Designing an antibody against a bacterial polymerase nucleotidyl transferase domain-containing protein

Target sequence, whose residues carry no prefix: MDSRADIIEQLKIFRKNLEKRIHVDRVIFFGSRVSGGPGGDSDIDLIVVSEDFAGKRFRHRPLGFYDYWTLEYPVDFLCYTTEEFDKLKDQVTIVRNAVDTGVEIS

Starting antibody Fv, with heavy (H:) and light (L:) chains each numbered sequentially: VH: QVQLRESGPGLVKPSQTLSLTCTVSGDSVSSRGLHWNWIRQRPGRGLEWIGYIYDQGSTEYNPSLRSRIAISLETAKNQLSLRLSSVSAADTAIYYCARATRLEYGEINYLAIDFWGQGTLVTVSS VL: DIQMTQSPSSLSASVGDRVTITCRASHNVSIDLNWYQQKPGKAPKLLIYAASALHSGVPSRFSGSGSRTDFTLTISSLQPEDFAAYYCQQAYSSTLTFGQGTRLEIK

In silico complex, binder last:
């Protein structure tokens, strides 16, 4: 089982690879693996923000992302345009919670 | 129409730093989604990727050269630069700058180098 | 670090021949594989991206195929202007790599 710091380093590599497919504004690592002790099979929760998602259906936005996923954990991608993210972070949403408690992957 | 032009000294002495500039016209070096590359070709050899810089200064370098490379942007002049330190005769090559962009295929974009400069020969010799 | 190995290193062929060049990756690169043509004394130019997508202005006699680790560039009927060096290049990793090249020469 990787430490939180080990997971963050692997996520930085993921972000770098993803930049070849989309313009990445932000990646936020959040959820139980950040704020609480993880269960053995807990998903990695990621918010990905990109203007390139505009015009795409929400469930289709992470298309092709799994090609770059090399971590030994399940992942949930929440993909927002910059405009959507800015609106949601100011409301009582999962996005605001992720901004408040998550880790920015740079 | 995008054009790239490499410039710099054609002769560099061993142990010195090789410095090259690429001037871009018809596009902005600070545009999001573009990757600005340096690539070289040693005499009689194939293409060797040196590194790229993208967005506002993010870089990736060839691991075999990483300790000697610095790539940077000069956005006011719409230029990118390459510095390669501690050169030897093995660094004699034609140096290209090149733009990579994301090209659509299906619903996914793929990175490819779609514009190349003419190249500039740099000779490392006493 | 992903190594790209091209085969053959050089090839002699005649105008009108069908030519096949292969490229193998040491690791899975999905379809993030590009092909470039370089004529003597000139900068390379993009032929194919995403393993099989023909770049704008490239003649239809060029085609690409493959995925993961094994890729092929095919020229269906060789023309005089096709005698050049050809390079594959993976764009899967954040660090890009080229194959060592294939020189296509007139027989």
């Amino acid at each position: 089982m990787d430490s939180r710091a080990d997971i963050i380093e692997q996520l930085k590599i993921f972000r770098k690879n993803l930049e070849k497919r989309i313009h990445v504004d932000r990646v936020i690592f959040f959820g139980s693996r950040v704020s609480g002790g993880p269960g053995g099979d807990s998903d990695i929760d990621l918010i990905v923000v990109s203007e390139d998602f505009a015009g795409k259906r929400f469930r289709h936005r992470p298309l092709g992302f799994y090609d770059y996923w090399t971590l030994e954990y399940p992942v949930d991608f929440l993909c927002y345009t910059t405009e959507e993210f800015d609106k949601l972070k100011d409301q009582v949403t999962i996005v605001r919670n992720a901004v408040d408690t998550g880790v920015e992957i740079s | 129409q995008v054009q790239l032009r490499e410039s710099g000294p054609g002769l560099v002495k061993p142990s010195q730093t090789l410095s090259l500039t690429c001037t871009v016209s018809g596009d902005s070096v600070s545009s999001r989604g573009l990757h600005w590359n340096w690539i070289r070709q040693r005499p009689g050899r194939g293409l060797e990727w040196i590194g790229y810089i993208y967005d506002q200064g993010s870089t990736e370098y060839n691991p075999s050269l990483r300790s000697r490379i610095a790539i940077s942007l000069e956005t006011a002049k719409n230029q990118l630069s390459l510095r390669l330190s501690s050169v030897s005769a093995a660094d004699t090559a034609i140096y290209y700058c090149a733009r990579a962009t994301r090209l659509e295929y299906g619903e996914i974009n793929y990175l490819a180098i779609d514009f190349w400069g003419q190249g500039t020969l740099v000779t490392v010799s006493s | 670090d992903i190594q790209m190995t091209q085969s053959p290193s050089s090839l002699s062929a005649s105008v009108g021949d069908r030519v096949t060049i292969t490229c193998r990756a040491s690791h899975n690169v999905s379809i993030d594989l590009n092909w470039y043509q370089q004529k003597p004394g000139k900068a390379p130019k993009l032929l194919i991206y995403a393993a099989s997508a023909l770049h704008s202005g490239v003649p239809s006699r060029f085609s690409g195929s493959g995925s993961r680790t094994d890729f092929t560039l095919t020229i269906s009927s060789l023309q005089p202007e096709d005698f050049a060096a050809y390079y594959c290049q993976q764009a899967y990793s954040s660090t890009l790599t080229f194959g060592q090249g294939t020189r296509l020469e007139i027989k």

Every structure and binding outcome here is a computer prediction, not a laboratory measurement.

1. What does H:R102K/H:Y110W/L:D32G do to the starting antibody, our first parent? The modelled interface deteriorates sharply, leaving no reliable pose. In the parent, H:R102 in CDR-H3 hydrogen-bonds to the backbone of E19, K20 and I22 and forms salt bridges with E19 and D52. H:Y110 packs against R21, which L:D32 pairs with. Lysine offers fewer hydrogen bonds than arginine and glycine has no charge, so several losses may add up.

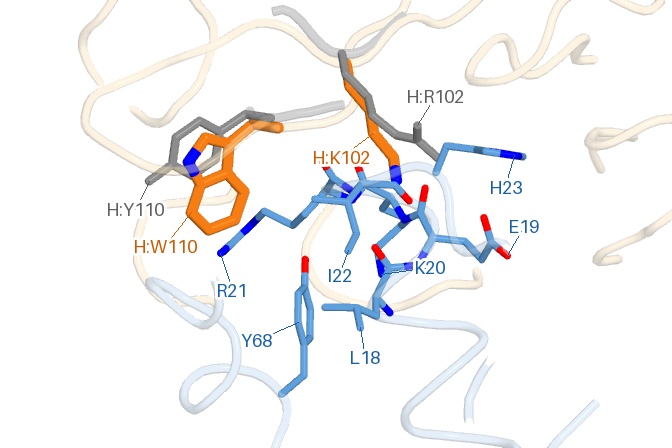
H:R102K/H:Y110W on the parent's pose near target E19 to H23, with old side chains gray, new ones orange and target residues blue. Each close-up shows one of several predicted models, with close polar atoms joined by dashes; some don't hold up in repeat predictions, and the text doesn't count them.

2. What about H:L34S alone, in CDR-H1? It scores above the parent and takes its place. Neither leucine nor serine touches the target steadily, and a few hydrogen bonds elsewhere disappear, so the contacts do not explain the gain.

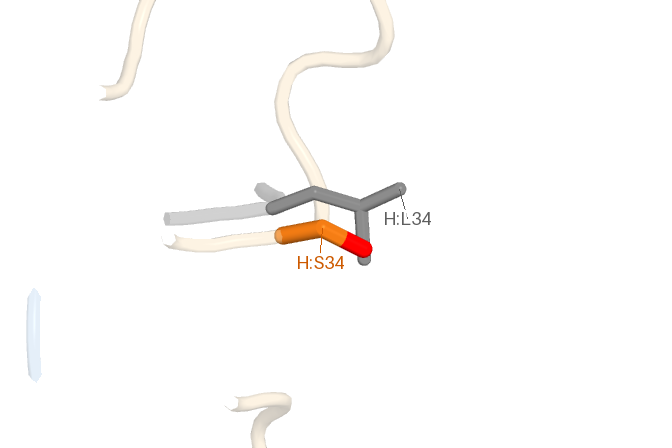
H:L34S, with no target residue close enough to draw.

3. Can leucines replace arginines, as in H:R32L/H:R102L? This is a far poorer predicted binder, with no dependable placement. Both arginines lie against H23; H:R32 pairs with D25 and H:R102 with E19. Leucine's side chain can form neither salt bridges nor hydrogen bonds, which probably matters on this polar patch.

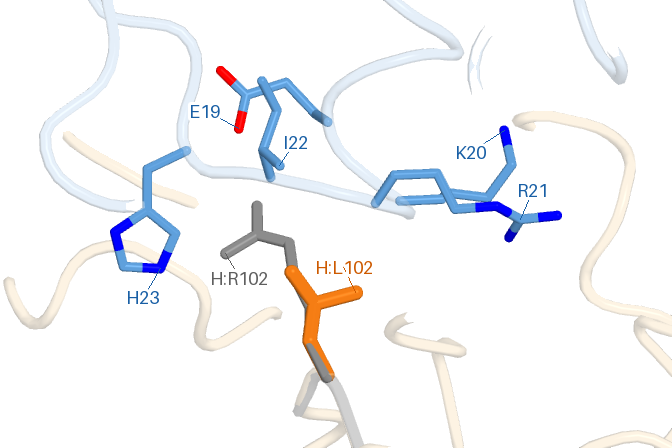
H:R102L on the parent's pose, beside target E19 to H23.

4. How does H:Y54F/H:I108T/L:S93R fare? It scores far below the parent, and its pose is uncertain. H:Y54 rested on E19, H:I108 on R21, L63 and G64, and the L:S93 backbone bonded to K20. Threonine offers less hydrophobic surface, and arginine might repel K20, but the effects cannot be separated.

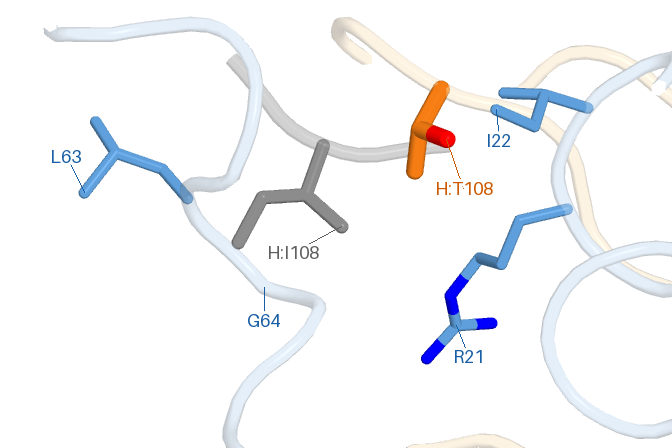
H:I108T with target R21, I22, L63 and G64.

5. Does shortening an acid with H:E107D matter? Predicted binding is essentially unchanged, and the parent stays. Aspartate keeps the backbone hydrogen bond to K56 but no longer packs against L63, suggesting that this packing contributes little.

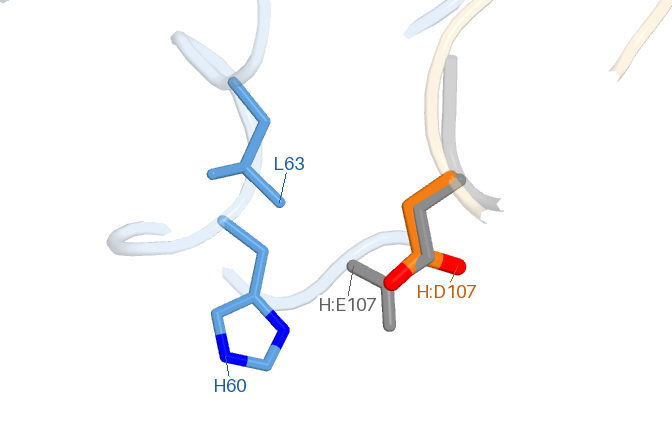
H:E107D near target H60 and L63.

6. What happens in CDR-H2 with H:D55H/H:E60W? The pair is expected to hurt. Histidine removes an acid uncomfortably close to E19, though it only grazes E19 and H23. Tryptophan still lies against K16 but gives up glutamate's salt bridge, a loss that may outweigh any relief.

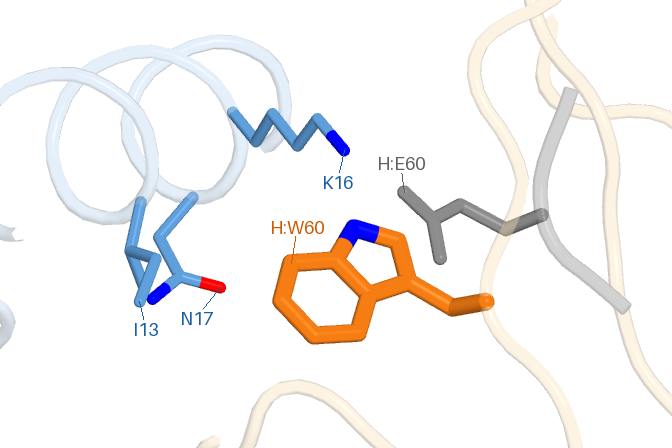
H:E60W with target I13, K16 and N17.

7. And H:R102D/H:Y110L/H:L111K, all in CDR-H3? These swaps are predicted to weaken binding greatly, and no convincing complex emerges. An acid replaces the partner of E19, a lysine replaces the leucine against K20, and the ring on R21 goes. Like charges could now meet at both E19 and K20.

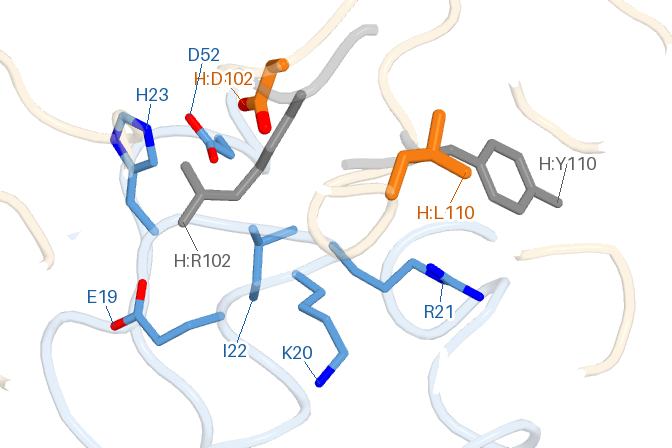
H:R102D/H:Y110L on the parent's pose, near target E19 to H23 and D52.

8. Where does H:E60T/H:R102G/H:Y110W land? Far below the parent, with no trustworthy pose. Threonine cannot keep the salt bridge to K16, glycine has no side chain to reach E19 or I22, and tryptophan adds bulk by R21. Tryptophan's own effect is unknown, since both designs carrying it also lose H:R102.

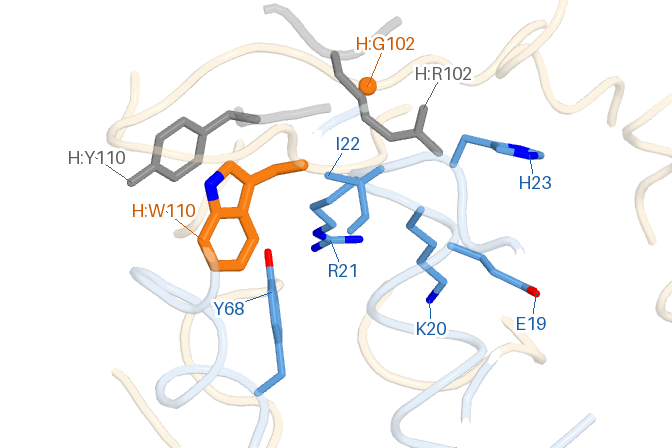
H:R102G/H:Y110W with target E19 to H23 and Y68.

9. What comes of H:G33D/H:H35F/L:S93D? The modelled interface improves, and this becomes the parent. H:F35 packs against E19, which histidine only brushed, while H:D33 makes no steady contact. L:D93 keeps its backbone bond to K20, and CDR-L3 gains backbone bonds from L:A91 and L:T95 to K20 and from L:S94 to N17. Closer packing and a better-seated loop may both help.

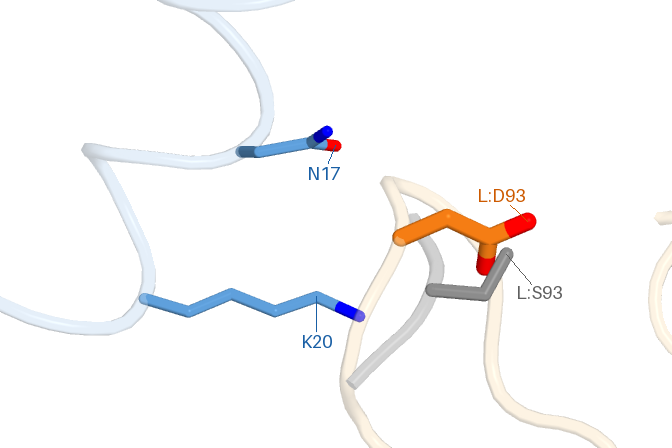
L:S93D beside target N17 and K20.

10. What is the effect of H:Y54T/H:R102E/L:Y92V? Predicted binding weakens drastically, and the antibody cannot be placed reliably. Small side chains replace the rings against E19 and against D67 and Y68, while glutamate reverses the charge facing E19. Every design lacking H:R102 so far has lost its pose, which implicates that arginine, though each carries other swaps too.

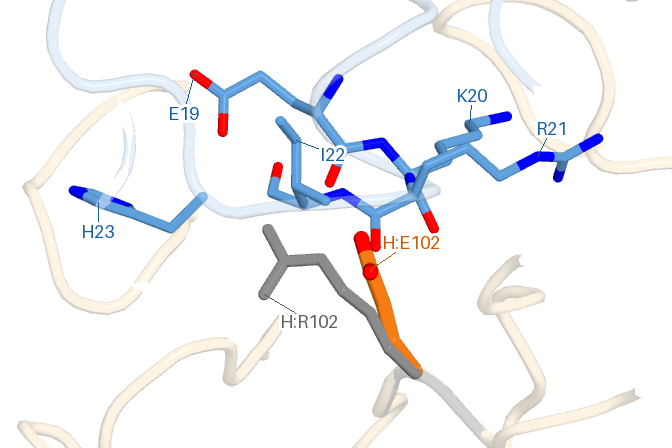
H:R102E on the parent's pose, near target E19 to H23.

11. How about H:Y54K/H:E107L/L:D32L? It is a poorer predicted binder. H:K54 scarcely reaches E19 despite its opposite charge, and H:F35 loses its packing there too. H:L107 still meets L63. L:L32 packs against Y68 but forfeits aspartate's hydrogen bond to it and the salt bridge to R21. The losses at E19 and R21 are plausible causes.

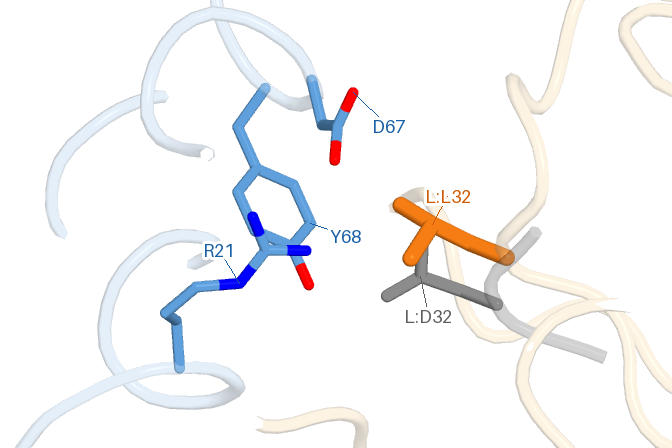
L:D32L with target R21, D67 and Y68.

12. What follows from H:F35L/H:D55W/H:I108S? The modelled interface deteriorates badly, with no credible pose. The ring against E19 goes, a bulky tryptophan arrives nearby, and serine replaces the isoleucine covering R21, L63 and G64. As in design 4, a small polar residue at H:108 may be part of the trouble.

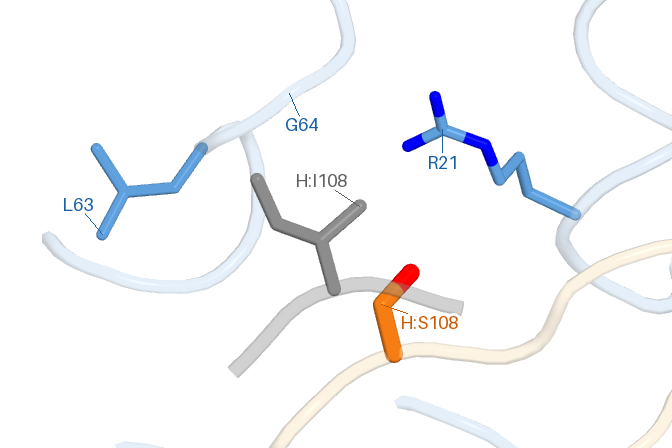
H:I108S with target R21, L63 and G64.

13. What does H:G57E/H:I108L bring? It is predicted to strengthen binding, and both swaps carry forward. H:E57, like the glycine, has no steady target contact. H:L108 keeps only G64 of isoleucine's partners, and other heavy-chain packing falls away, while L:D32 gains packing on Y68 and L:Y92 a backbone bond to R21. This mixed exchange offers no clear explanation.

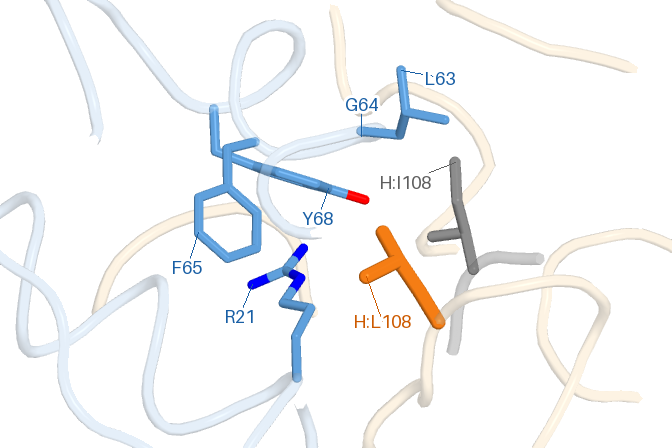
H:I108L near target R21, L63 and G64.

14. Does H:T101S/H:L108I/L:D93G change the picture? It scores about level with the parent, which is kept. Isoleucine regains R21 and L63, L:G93 preserves the backbone bond to K20, and H:101 has no steady contact either way. The light chain loses contacts with N17, R21 and Y68, perhaps offsetting the restored packing.

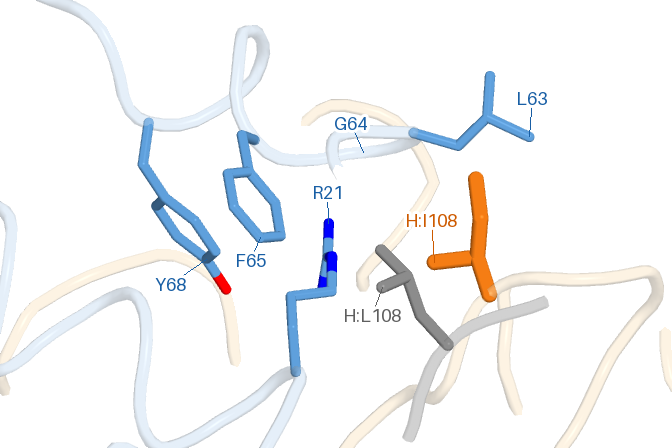
H:L108I near target R21, L63 and G64.

15. And H:L108I/L:Y92L/L:D93G? This is a better predicted binder and the new parent. H:I108 and L:G93 behave as in the previous design. L:L92 gives up tyrosine's hydrogen bond to D67 but packs against D67 and Y68, and its backbone bonds to K20 instead of R21. H:R32 gains bonds to E19 and V24, and H:F35 returns to E19. The edge over design 14 may come from L:L92, from keeping H:T101, or both.

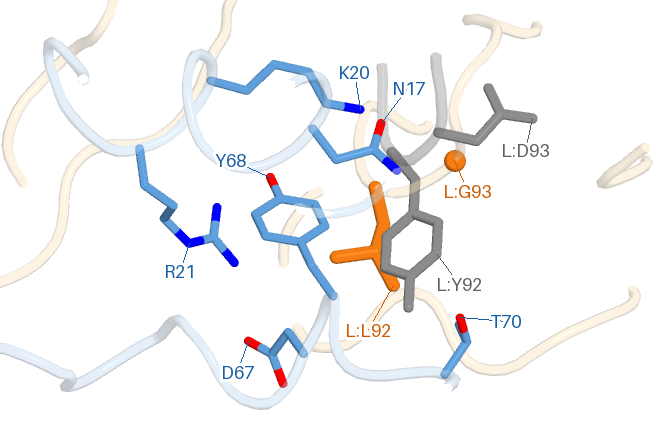
L:Y92L/L:D93G among target N17, K20, R21, D67 and Y68.

16. What do we get from H:T101S/L:L92Y/L:G93T? The modelled interface deteriorates. Tyrosine recovers its hydrogen bond to the D67 backbone, L:T93 keeps the backbone bond to K20, and H:S101 stays out of steady contact. However, the heavy chain loses its H:R32 salt bridge to E19 and backbone bonds to K16 and K56. A local gain may come at a cost elsewhere.

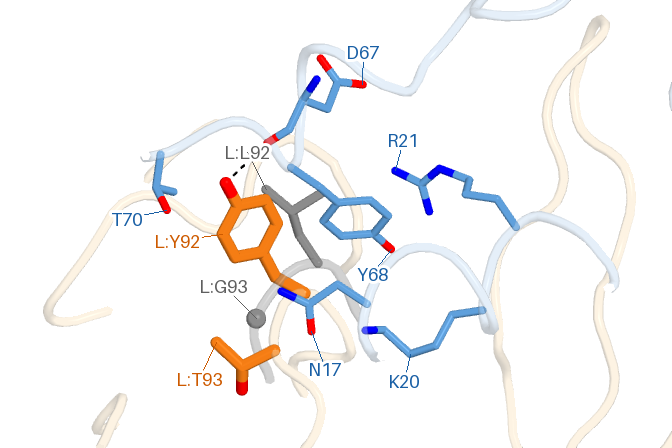
L:L92Y/L:G93T among target N17, K20, R21, D67 and Y68.

17. How does H:Y52K/H:E107D/H:N109V compare? It scores below the parent and adopts a different pose. H:K52 pairs with D67, whereas tyrosine only grazed K20. H:D107 leaves K56 and L63 for I13, K16 and N17, and H:V109 sits by N17, K20 and Y68. Asparagine had hydrogen-bonded to the R21 backbone, which valine's side chain cannot do. Since H:E107D was neutral in an earlier parent, the other swaps are likelier causes.

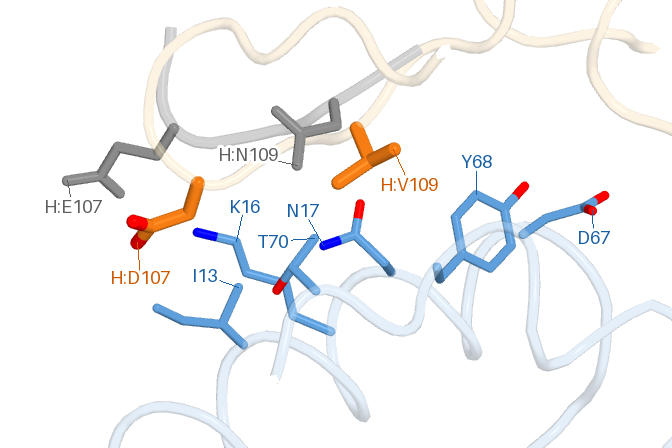
H:N109V/H:E107D, with the binders superposed, near target I13, K16, N17, D67 and Y68.

18. What about H:T59E/H:N109D? The pair is expected to hurt severely, and no reliable pose remains. H:T59 held K16 through its backbone, and H:N109 both packed against and hydrogen-bonded to R21. Aspartate is similar in shape but lacks the amide's hydrogen-bond donor. That loss would fit the valine result too, although neither swap was tested alone.

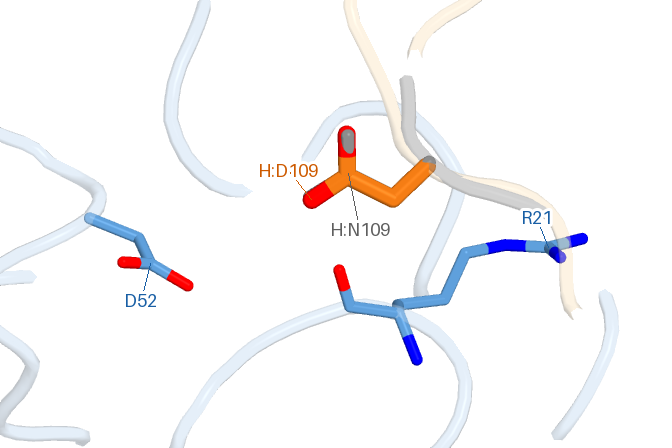
H:N109D on the parent's pose, near target R21 and D52.

Design 15 is the best overall, a far better predicted binder than the start, with a confidently modelled interface. Its net swaps are H:G33D/H:L34S/H:H35F/H:G57E/L:Y92L/L:S93G.

Final sequence: VH: QVQLRESGPGLVKPSQTLSLTCTVSGDSVSSRDSFWNWIRQRPGRGLEWIGYIYDQESTEYNPSLRSRIAISLETAKNQLSLRLSSVSAADTAIYYCARATRLEYGEINYLAIDFWGQGTLVTVSS VL: DIQMTQSPSSLSASVGDRVTITCRASHNVSIDLNWYQQKPGKAPKLLIYAASALHSGVPSRFSGSGSRTDFTLTISSLQPEDFAAYYCQQALGSTLTFGQGTRLEIK

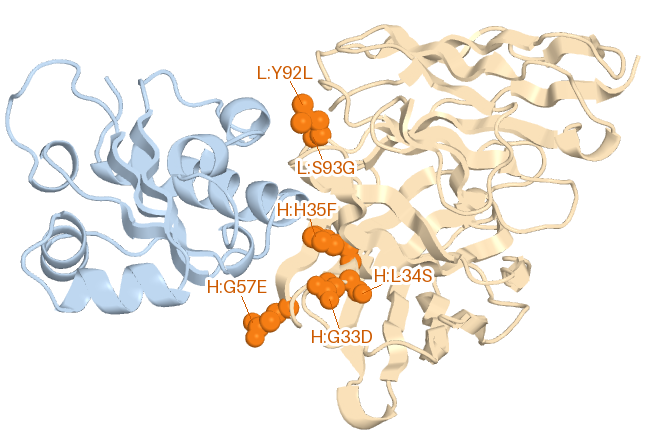
The final complex, with the target pale blue, the antibody pale orange and changed side chains as orange spheres.

What does this target want from a binder? The predictions favor a grip on K16 to H23, at the end of a helix and the loop beyond, with support around L63 to Y68. They favor arginines at H:102 and H:32 for E19 and the nearby backbone, asparagine at H:109 for the R21 backbone, and acids at H:60 and L:32 for K16 and R21.

For packing, they favor rings at H:35 and H:54 against E19 and at H:110 against R21, leucine at H:111 against K20, and isoleucine or leucine at H:108. Leucine at L:92 suits D67 and Y68, while L:93 holds K20 through its backbone and accepts several side chains.

They argue against replacing H:R102 or H:N109, putting small polar residues at H:108, and trading salt bridges for hydrophobic bulk. These warnings come from combined swaps, so each position's share remains an inference.